# Shaping a nanobody against a Gemella stress response protein

Our target is an Asp23/Gls24 family envelope stress response protein from Gemella, possibly a single domain of it: MENKKLGTVEINPHALTVIANIATTEVEGVSKLLGKKIYSKGVDLEFSGEELIIDVYCNLKSGFSVTKVARKIQENVKNSIFNMTEINTKSVNVNILGIDF

The binder we start from is this nanobody: EVQLLESGGGEVQPGGSLRLSCAASGFTGRVLLESWYRQAPGKQREWVSVIAGNGKIFYAESVKGRFTISRDNAKNTLYLQMSSLRAEDTAVYYCAKFVKDRKIYLEYWGQGTLVTVKP

Predicted complex (target, then binder):
């Protein structure tokens, strides 16, 4: 269960979603996240205890190794979240939905 | 009680500048991220900029080179310096703070300040 809102409190903080979005799109070979809004449907996250579980949904550019790009996404998302917030990430699940030519 | 109060909005001509302020009070715990968002009439709220406690800064592509986020810790105030303003920058601007209070993560929002860029 997500944390309950209390007045201005948010259960799925927008700032974490923004960081994960940026970290994914920074990786060479990523074409786009699916969803261009600041509350992108291309990033889902939840807490498992004090650690995050993050799902990203993206298309890749042609000419890149899917496995290598996916691993770089996992690493960059985990590192960016930790460097900015000190929150540990339990897992980053990379869902590649297509290749953009 | 936690309060975020934006100010500094107003009307400005294209190419002009404004500085938005977000005064914060009543926080307990550690502020991890401080952000600006905006919402234009009839549109969804969009992220503008974020600054982390370690000073790392990101900007939305649409504002890079024109907007600067900064923080004055002595005044507990977040700023957004906006320059080279365009009609598409017209929006209500919100500050937000992402906070760790003990083991709870919370995101607080201000009420917004209106920026209008008129021809």
């Amino acid at each position: 269960m997500e944390n309950k809102k209390l007045g201005t409190v948010e259960i799925n903080p927008h700032a974490l979603t923004v960081i994960a979005n940026i970290a994914t799109t920074e990786v060479e070979g990523v074409s786009k996240l699916l969803g261009k809004k600041i509350y992108s449907k291309g990033v889902d996250l939840e807490f498992s205890g004090e650690e995050l579980i993050i799902d990203v949904y993206c298309n890749l550019k042609s000419g890149f190794s899917v496995t290598k790009v996916a691993r770089k996404i996992q690493e960059n998302v985990k590192n960016s979240i930790f460097n900015m917030t000190e929150i540990n990430t339990k897992s980053v699940n990379v869902n590649i939905l297509g290749i953009d030519f | 009680e936690v309060q975020l109060l934006e100010s500094g909005g107003g009307e400005v001509q294209p190419g002009g500048s404004l500085r938005l302020s977000c005064a914060a009070s009543g926080f307990t715990g550690r502020v991890l991220l401080e952000s600006w968002y905006r919402q234009a009439p009839g549109k969804q709220r969009e992220w503008v900029s974020v600054i982390a406690g370690n000073g790392k800064i990101f900007y939305a592509e649409s504002v890079k080179g024109r907007f600067t986020i900064s923080r004055d810790n002595a005044k507990n105030t977040l700023y957004l310096q906006m320059s080279s303003l365009r009609a598409e920058d017209t929006a209500v601007y919100y500050c937000a703070k992402f906070v760790k209070d003990r083991k709870i993560y919370l995101e607080y929002w201000g009420q917004g300040t209106l920026v209008t860029v008129k021809p």

Let's look at the site, numbering each chain sequentially rather than by an antibody scheme. The target offers a largely hydrophobic surface, with H14 to I22 on one helix and M84, T85 and I87 around the end of another. F47 and the acidic E50 lie toward one side. The nanobody meets this site with all three CDRs and part of its framework.

Every structure and outcome we discuss is computed, and none has been confirmed by experiment. We compare each variant with the working design, meaning the best so far.

## 1. Y105F

We begin in CDR3, where Y105 rests against target F47 and I87. Removing its hydroxyl is predicted to be neutral, so we keep the starting design. The pose shifts, but phenylalanine retains both partners and reaches target E50, suggesting the hydroxyl is dispensable here.

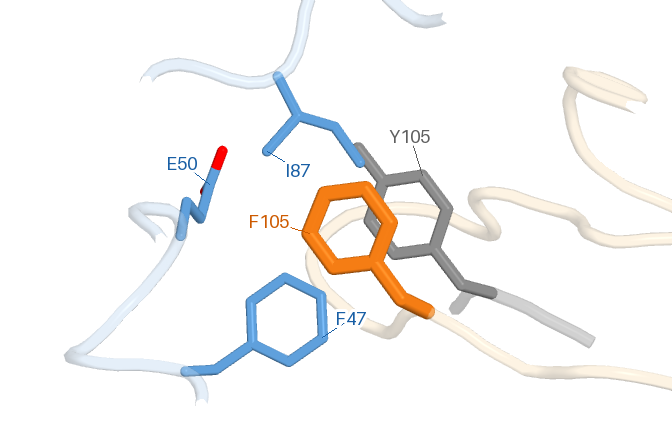
Y105F is shown with the old side chain gray, the new one orange, and target F47, E50 and I87 blue. Only one of the repeated predictions is pictured each time, with dashes for its possible hydrogen bonds; the discussion ignores those that don't recur across predictions.

## 2. S35T/F58Y/Y105I

S35 in CDR1 grazes target A15, F58 in CDR2 covers target I22 and M84, and Y105 meets target F47 and I87. The combination is predicted to be deleterious. Each new residue keeps those partners, although binder E107 loses target P13. The contacts do little to explain the decline.

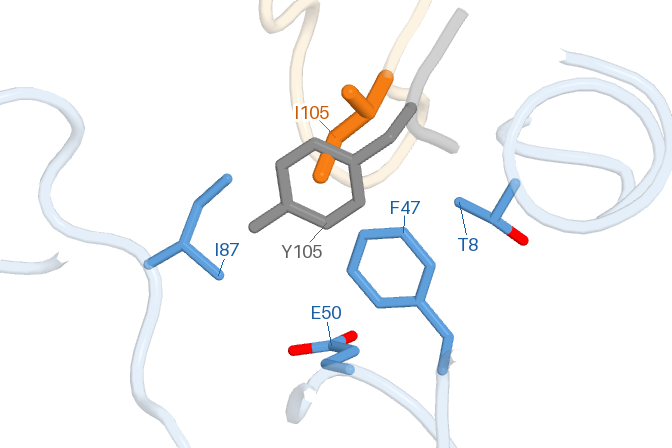
Y105I appears with target T8, F47, E50 and I87.

## 3. L33N/N54D/F98V

L33 in CDR1 nestles among target A15, I19, M84 and T85, while N54 in CDR2 hydrogen-bonds to the target's N83 backbone. F98 in CDR3 touches target P13, A15, L16 and I87. This set is predicted to be strongly deleterious, and no reliable pose emerges. Lost hydrophobic packing is a plausible cause, but we cannot single out one replacement.

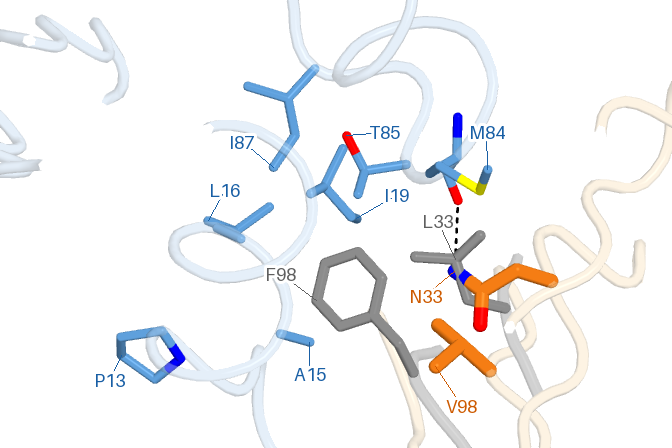
L33N and F98V are drawn with target A15, L16, I19, M84 and I87.

## 4. K56W/F58N/F98I

K56 in CDR2 only brushes target M84, F58 lies on target I22 and M84, and F98 fills the patch around target L16. Again the prediction is strongly deleterious. With no dependable complex to inspect, any of the three could be responsible.

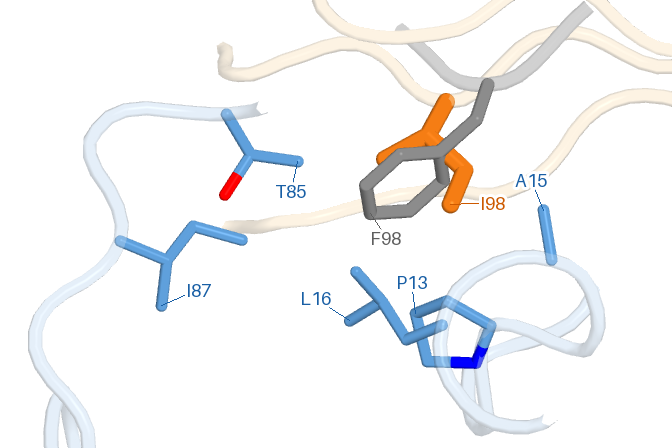
F98I is shown near target P13, A15, L16 and I87.

## 5. Y105V

Now valine alone replaces the ring lying against target F47 and I87. It is predicted to be strongly deleterious, leaving the binder's placement uncertain. Phenylalanine is tolerated here and isoleucine at least preserves a pose, so valine may be too short to span these residues.

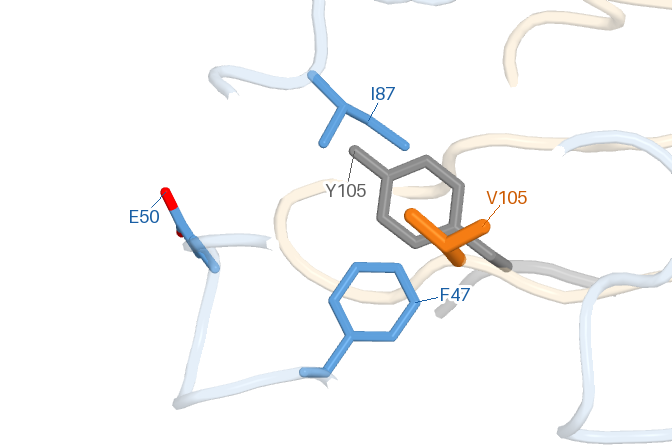
Y105V appears beside target F47, E50 and I87.

## 6. K103R/Y105I/L106D

Within CDR3, K103 touches target E50, Y105 meets target F47 and I87, and L106 rests on target V9. Together the replacements are predicted to be deleterious.

In a shifted pose, R103 and I105 form backbone hydrogen bonds with target E10, and I105 and D106 bond to target N12. Meanwhile binder L33 loses target A15 and I19, and binder R30 loses its salt bridge to target E86. The new bonds apparently fail to repay those losses.

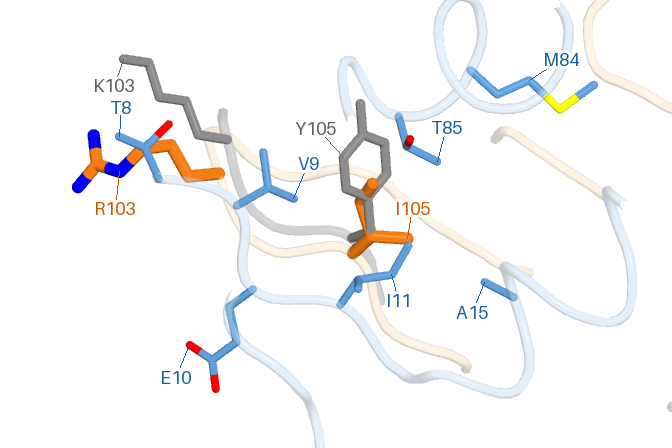
Y105I and K103R are shown near target T8, E10, I11 and T85, with the old binder overlaid on the new pose.

## 7. F98I/Y105V/E107V

F98 and Y105 both contact target I87, while E107 in CDR3 lies against target P13 and H14, hydrogen-bonding to H14 and to the backbone of H14 and A15. Replacing all three is predicted to be strongly deleterious. No trustworthy pose remains, but Y105V does that alone, so we learn little about E107.

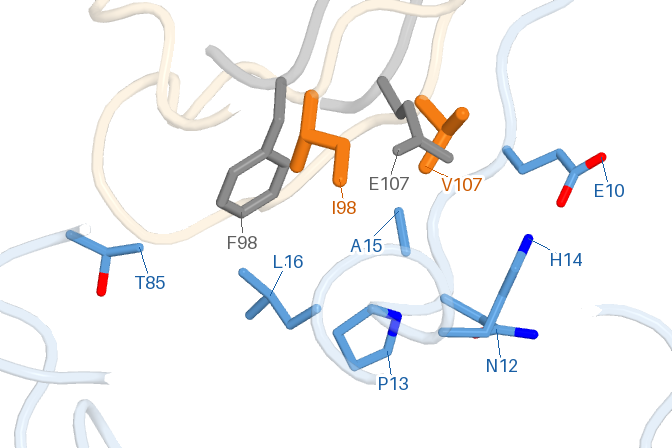
E107V and F98I are drawn with target P13, H14, A15 and L16.

## 8. F98H

Here only F98 changes, the ring against target P13, A15, L16 and I87. Histidine is predicted to be strongly deleterious, with no well-defined complex. Its polar ring probably suits this nonpolar patch poorly.

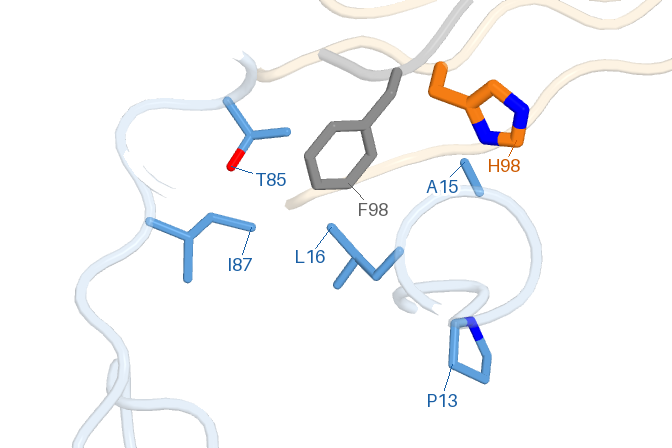
F98H appears with target P13, A15, L16 and I87.

## 9. L33F

What about a larger residue where L33 meets target A15, I19, M84 and T85? The replacement is predicted to be deleterious. Phenylalanine keeps those partners and adds target L16, so touching more need not mean fitting better. The rigid ring may crowd the site.

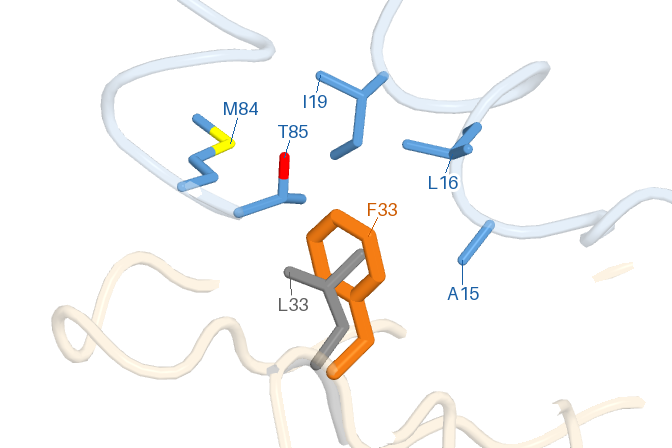
L33F is shown among target A15, L16, I19, M84 and T85.

## 10. F58V

Back in CDR2, we shrink the ring covering target I22 and M84. This is predicted to be neutral. Valine still reaches both, and binder K100 gains a salt bridge to target E50. An aromatic residue seems unnecessary here.

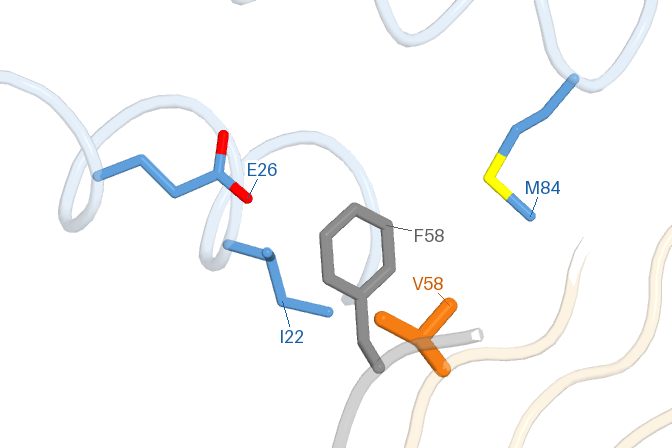
F58V is drawn with target I22, E26 and M84.

## 11. F58S

Next, small, polar serine replaces that same ring on target I22 and M84. The prediction is neutral once more. Serine only skims I22, but the pose shifts: binder L32 meets target I87, binder K56 meets target M84, and the K100 salt bridge appears. These gains may offset the lost packing.

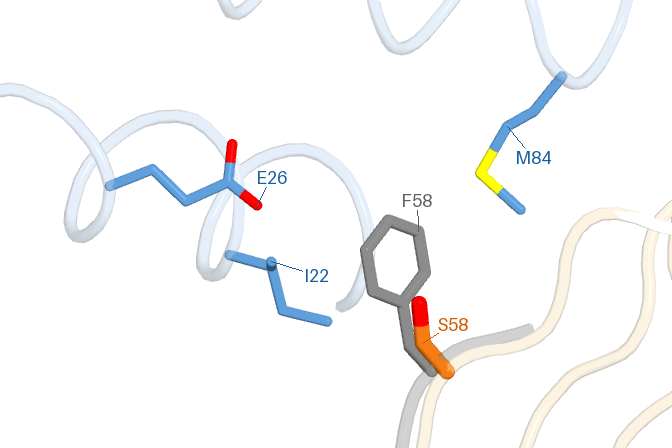
F58S appears near target I22, E26 and M84.

## 12. F58L

Now leucine takes the place of F58 over target I22 and M84. It is predicted to be beneficial, and F58L enters the working design.

Leucine holds M84 and releases I22, while binder L32, K56 and K100 gain the contacts we saw with serine. Perhaps removing the ring lets the binder settle, and leucine preserves packing that serine cannot supply.

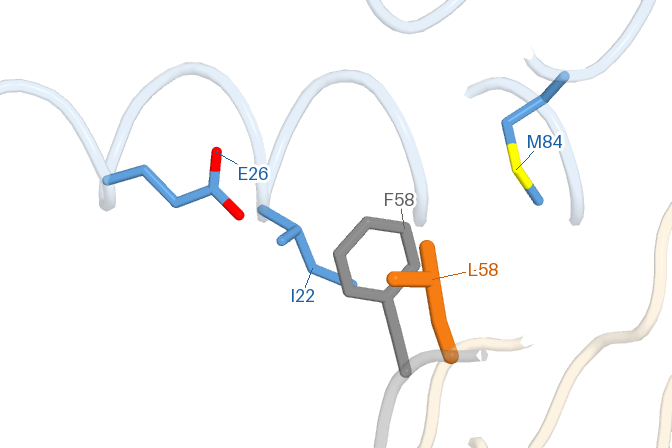
F58L is shown beside target I22, E26 and M84.

## 13. L33R

On this new background, arginine replaces the leucine among target A15, I19, M84 and T85. The change is predicted to be strongly deleterious, and the binder finds no convincing placement. Burying a long, charged side chain among mostly nonpolar neighbors is the likely cost.

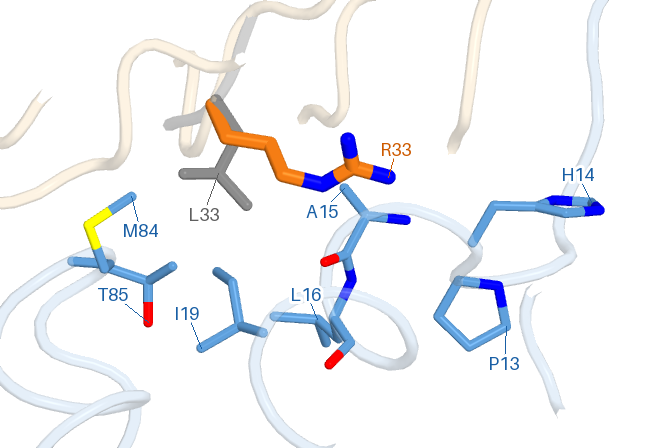
L33R is overlaid on the earlier design's pose, with target A15, I19, M84 and T85.

## 14. F98L/I104R/L106Y

In the working design's CDR3, F98 contacts target L16 and I87, I104 has no consistent partner, and L106 rests on target V9. This trio is predicted to be beneficial, and we carry all three forward.

The pose shifts, with L98 on target L16, Y106 across target G7 and T8, and R104 still unengaged. Binder Y105 now leans on target E50 and hydrogen-bonds to its backbone, while backbone bonds to target T8 and E10 disappear. Leucine may fit position 98 better than polar histidine or beta-branched valine and isoleucine, but no replacement earns the credit alone.

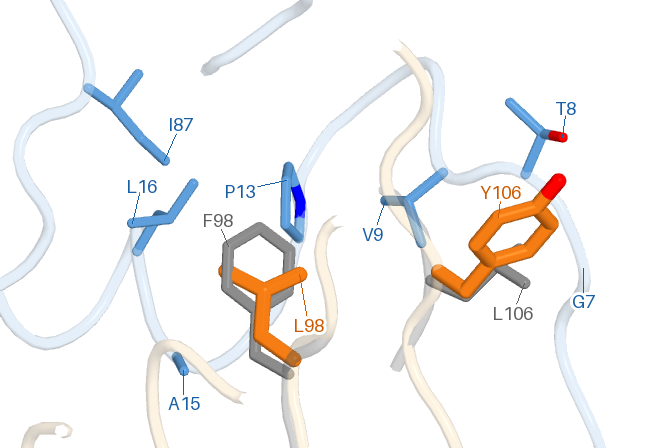
F98L and L106Y appear with target G7, T8, V9, L16 and I87.

## 15. L33N/S35Y/L58I

L33 occupies its hollow beside target I19 and M84, S35 grazes target A15, and L58 touches M84. The variant is predicted to be strongly deleterious and yields no reliable pose. Polarity at 33 or bulk at 35 could be to blame, though neither is isolated.

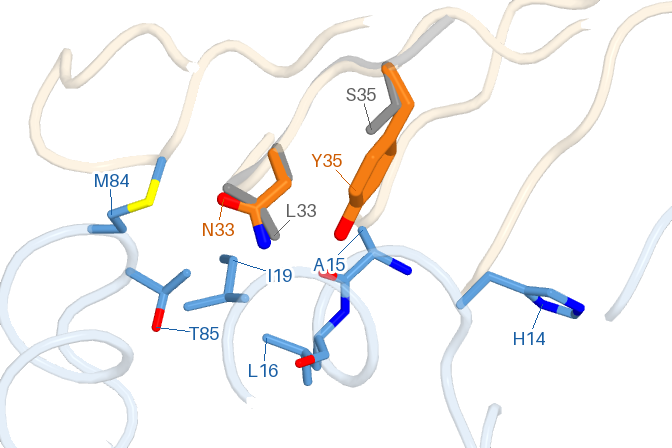
L33N and S35Y are overlaid on the earlier design's pose, near target H14, A15, I19 and M84.

## 16. K103G

K103 leans on target E50, and glycine removes its side chain. The effect is predicted to be neutral, so lysine stays. Glycine hardly reaches E50, suggesting this contact contributes little.

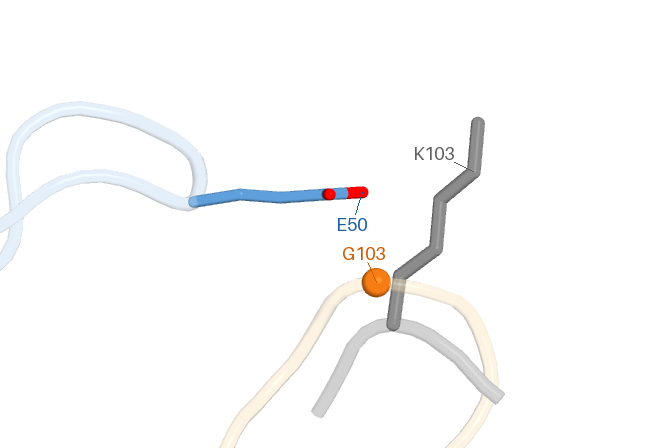
K103G is drawn with target E50.

## 17. K100V

K100 in CDR3 supplies the salt bridge to target E50. Valine here is predicted to be neutral and is not retained. It makes no lasting target contact, and binder Y105 loses its bond to the E50 backbone. However, binder K103 takes over the salt bridge, which may compensate.

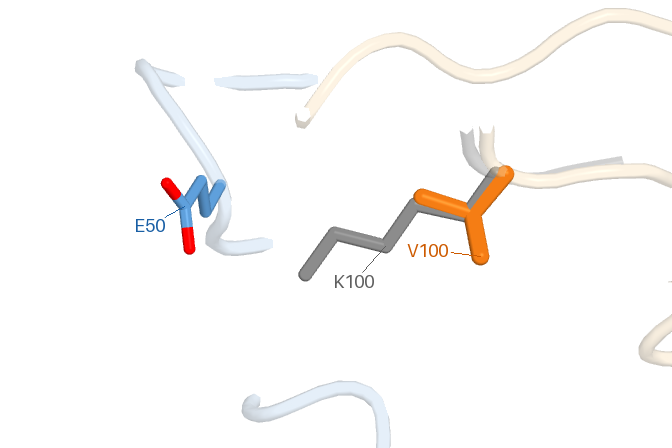
K100V is shown alongside target E50.

## 18. L58F/K103G/Y106L

L58, on target M84, and Y106, on target G7 and T8, revert to their starting residues, while K103, on target E50, becomes glycine. The result is predicted to be deleterious.

The pose shifts, F58 regains target I22, L106 returns to target V9, and binder Y105 loses its bond to E50. Since K103G alone is neutral, the reversions are the likelier cause.

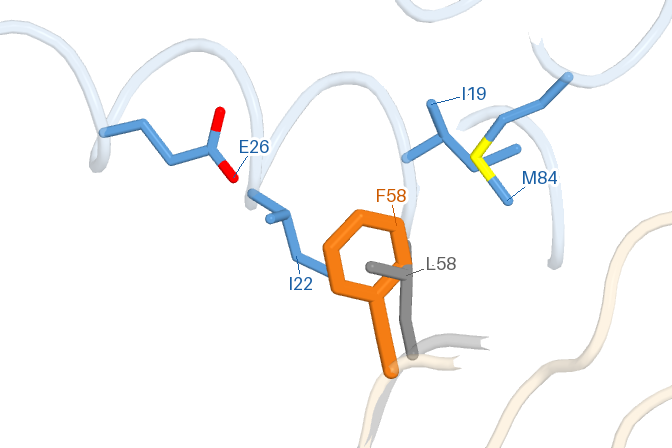
L58F appears with target I19, I22, E26 and M84.

## What this target wants

Our best design carries F58L/F98L/I104R/L106Y and is predicted to be far better than the start, with a confidently modelled interface: EVQLLESGGGEVQPGGSLRLSCAASGFTGRVLLESWYRQAPGKQREWVSVIAGNGKILYAESVKGRFTISRDNAKNTLYLQMSSLRAEDTAVYYCAKLVKDRKRYYEYWGQGTLVTVKP

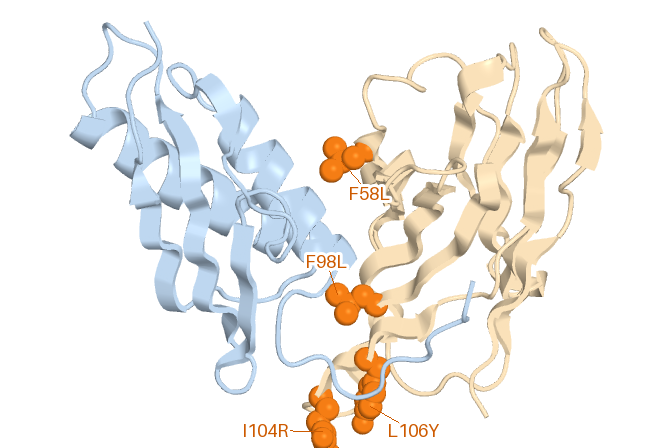
The final complex shows the target in pale blue and the binder in pale orange, with the side chains of F58L/F98L/I104R/L106Y as orange spheres.

So what do the predictions favor? Over the target's helices, they favor moderately sized hydrophobic side chains: leucine at binder positions 33 and 58 and, in combination with R104 and Y106, at 98. Beside target F47 and I87, they favor an aromatic ring at binder position 105.

Around that core, binder W47 covers target V18 and I22, binder Y37, E107 and W109 gather around target H14, and binder N54 bonds to the target's N83 backbone. None of these is varied alone, so their importance is inferred from the structure. Near target E50, either binder K100 or K103 appears dispensable, although removing both is untested.

The predictions steer us away from charge or an aromatic ring at binder position 33, histidine at 98 and valine at 105. Asparagine at 33 and beta-branched residues at 98 also look risky, though they appear only in combinations. Across this surface, a nonpolar side chain of suitable shape seems to matter more than added contacts.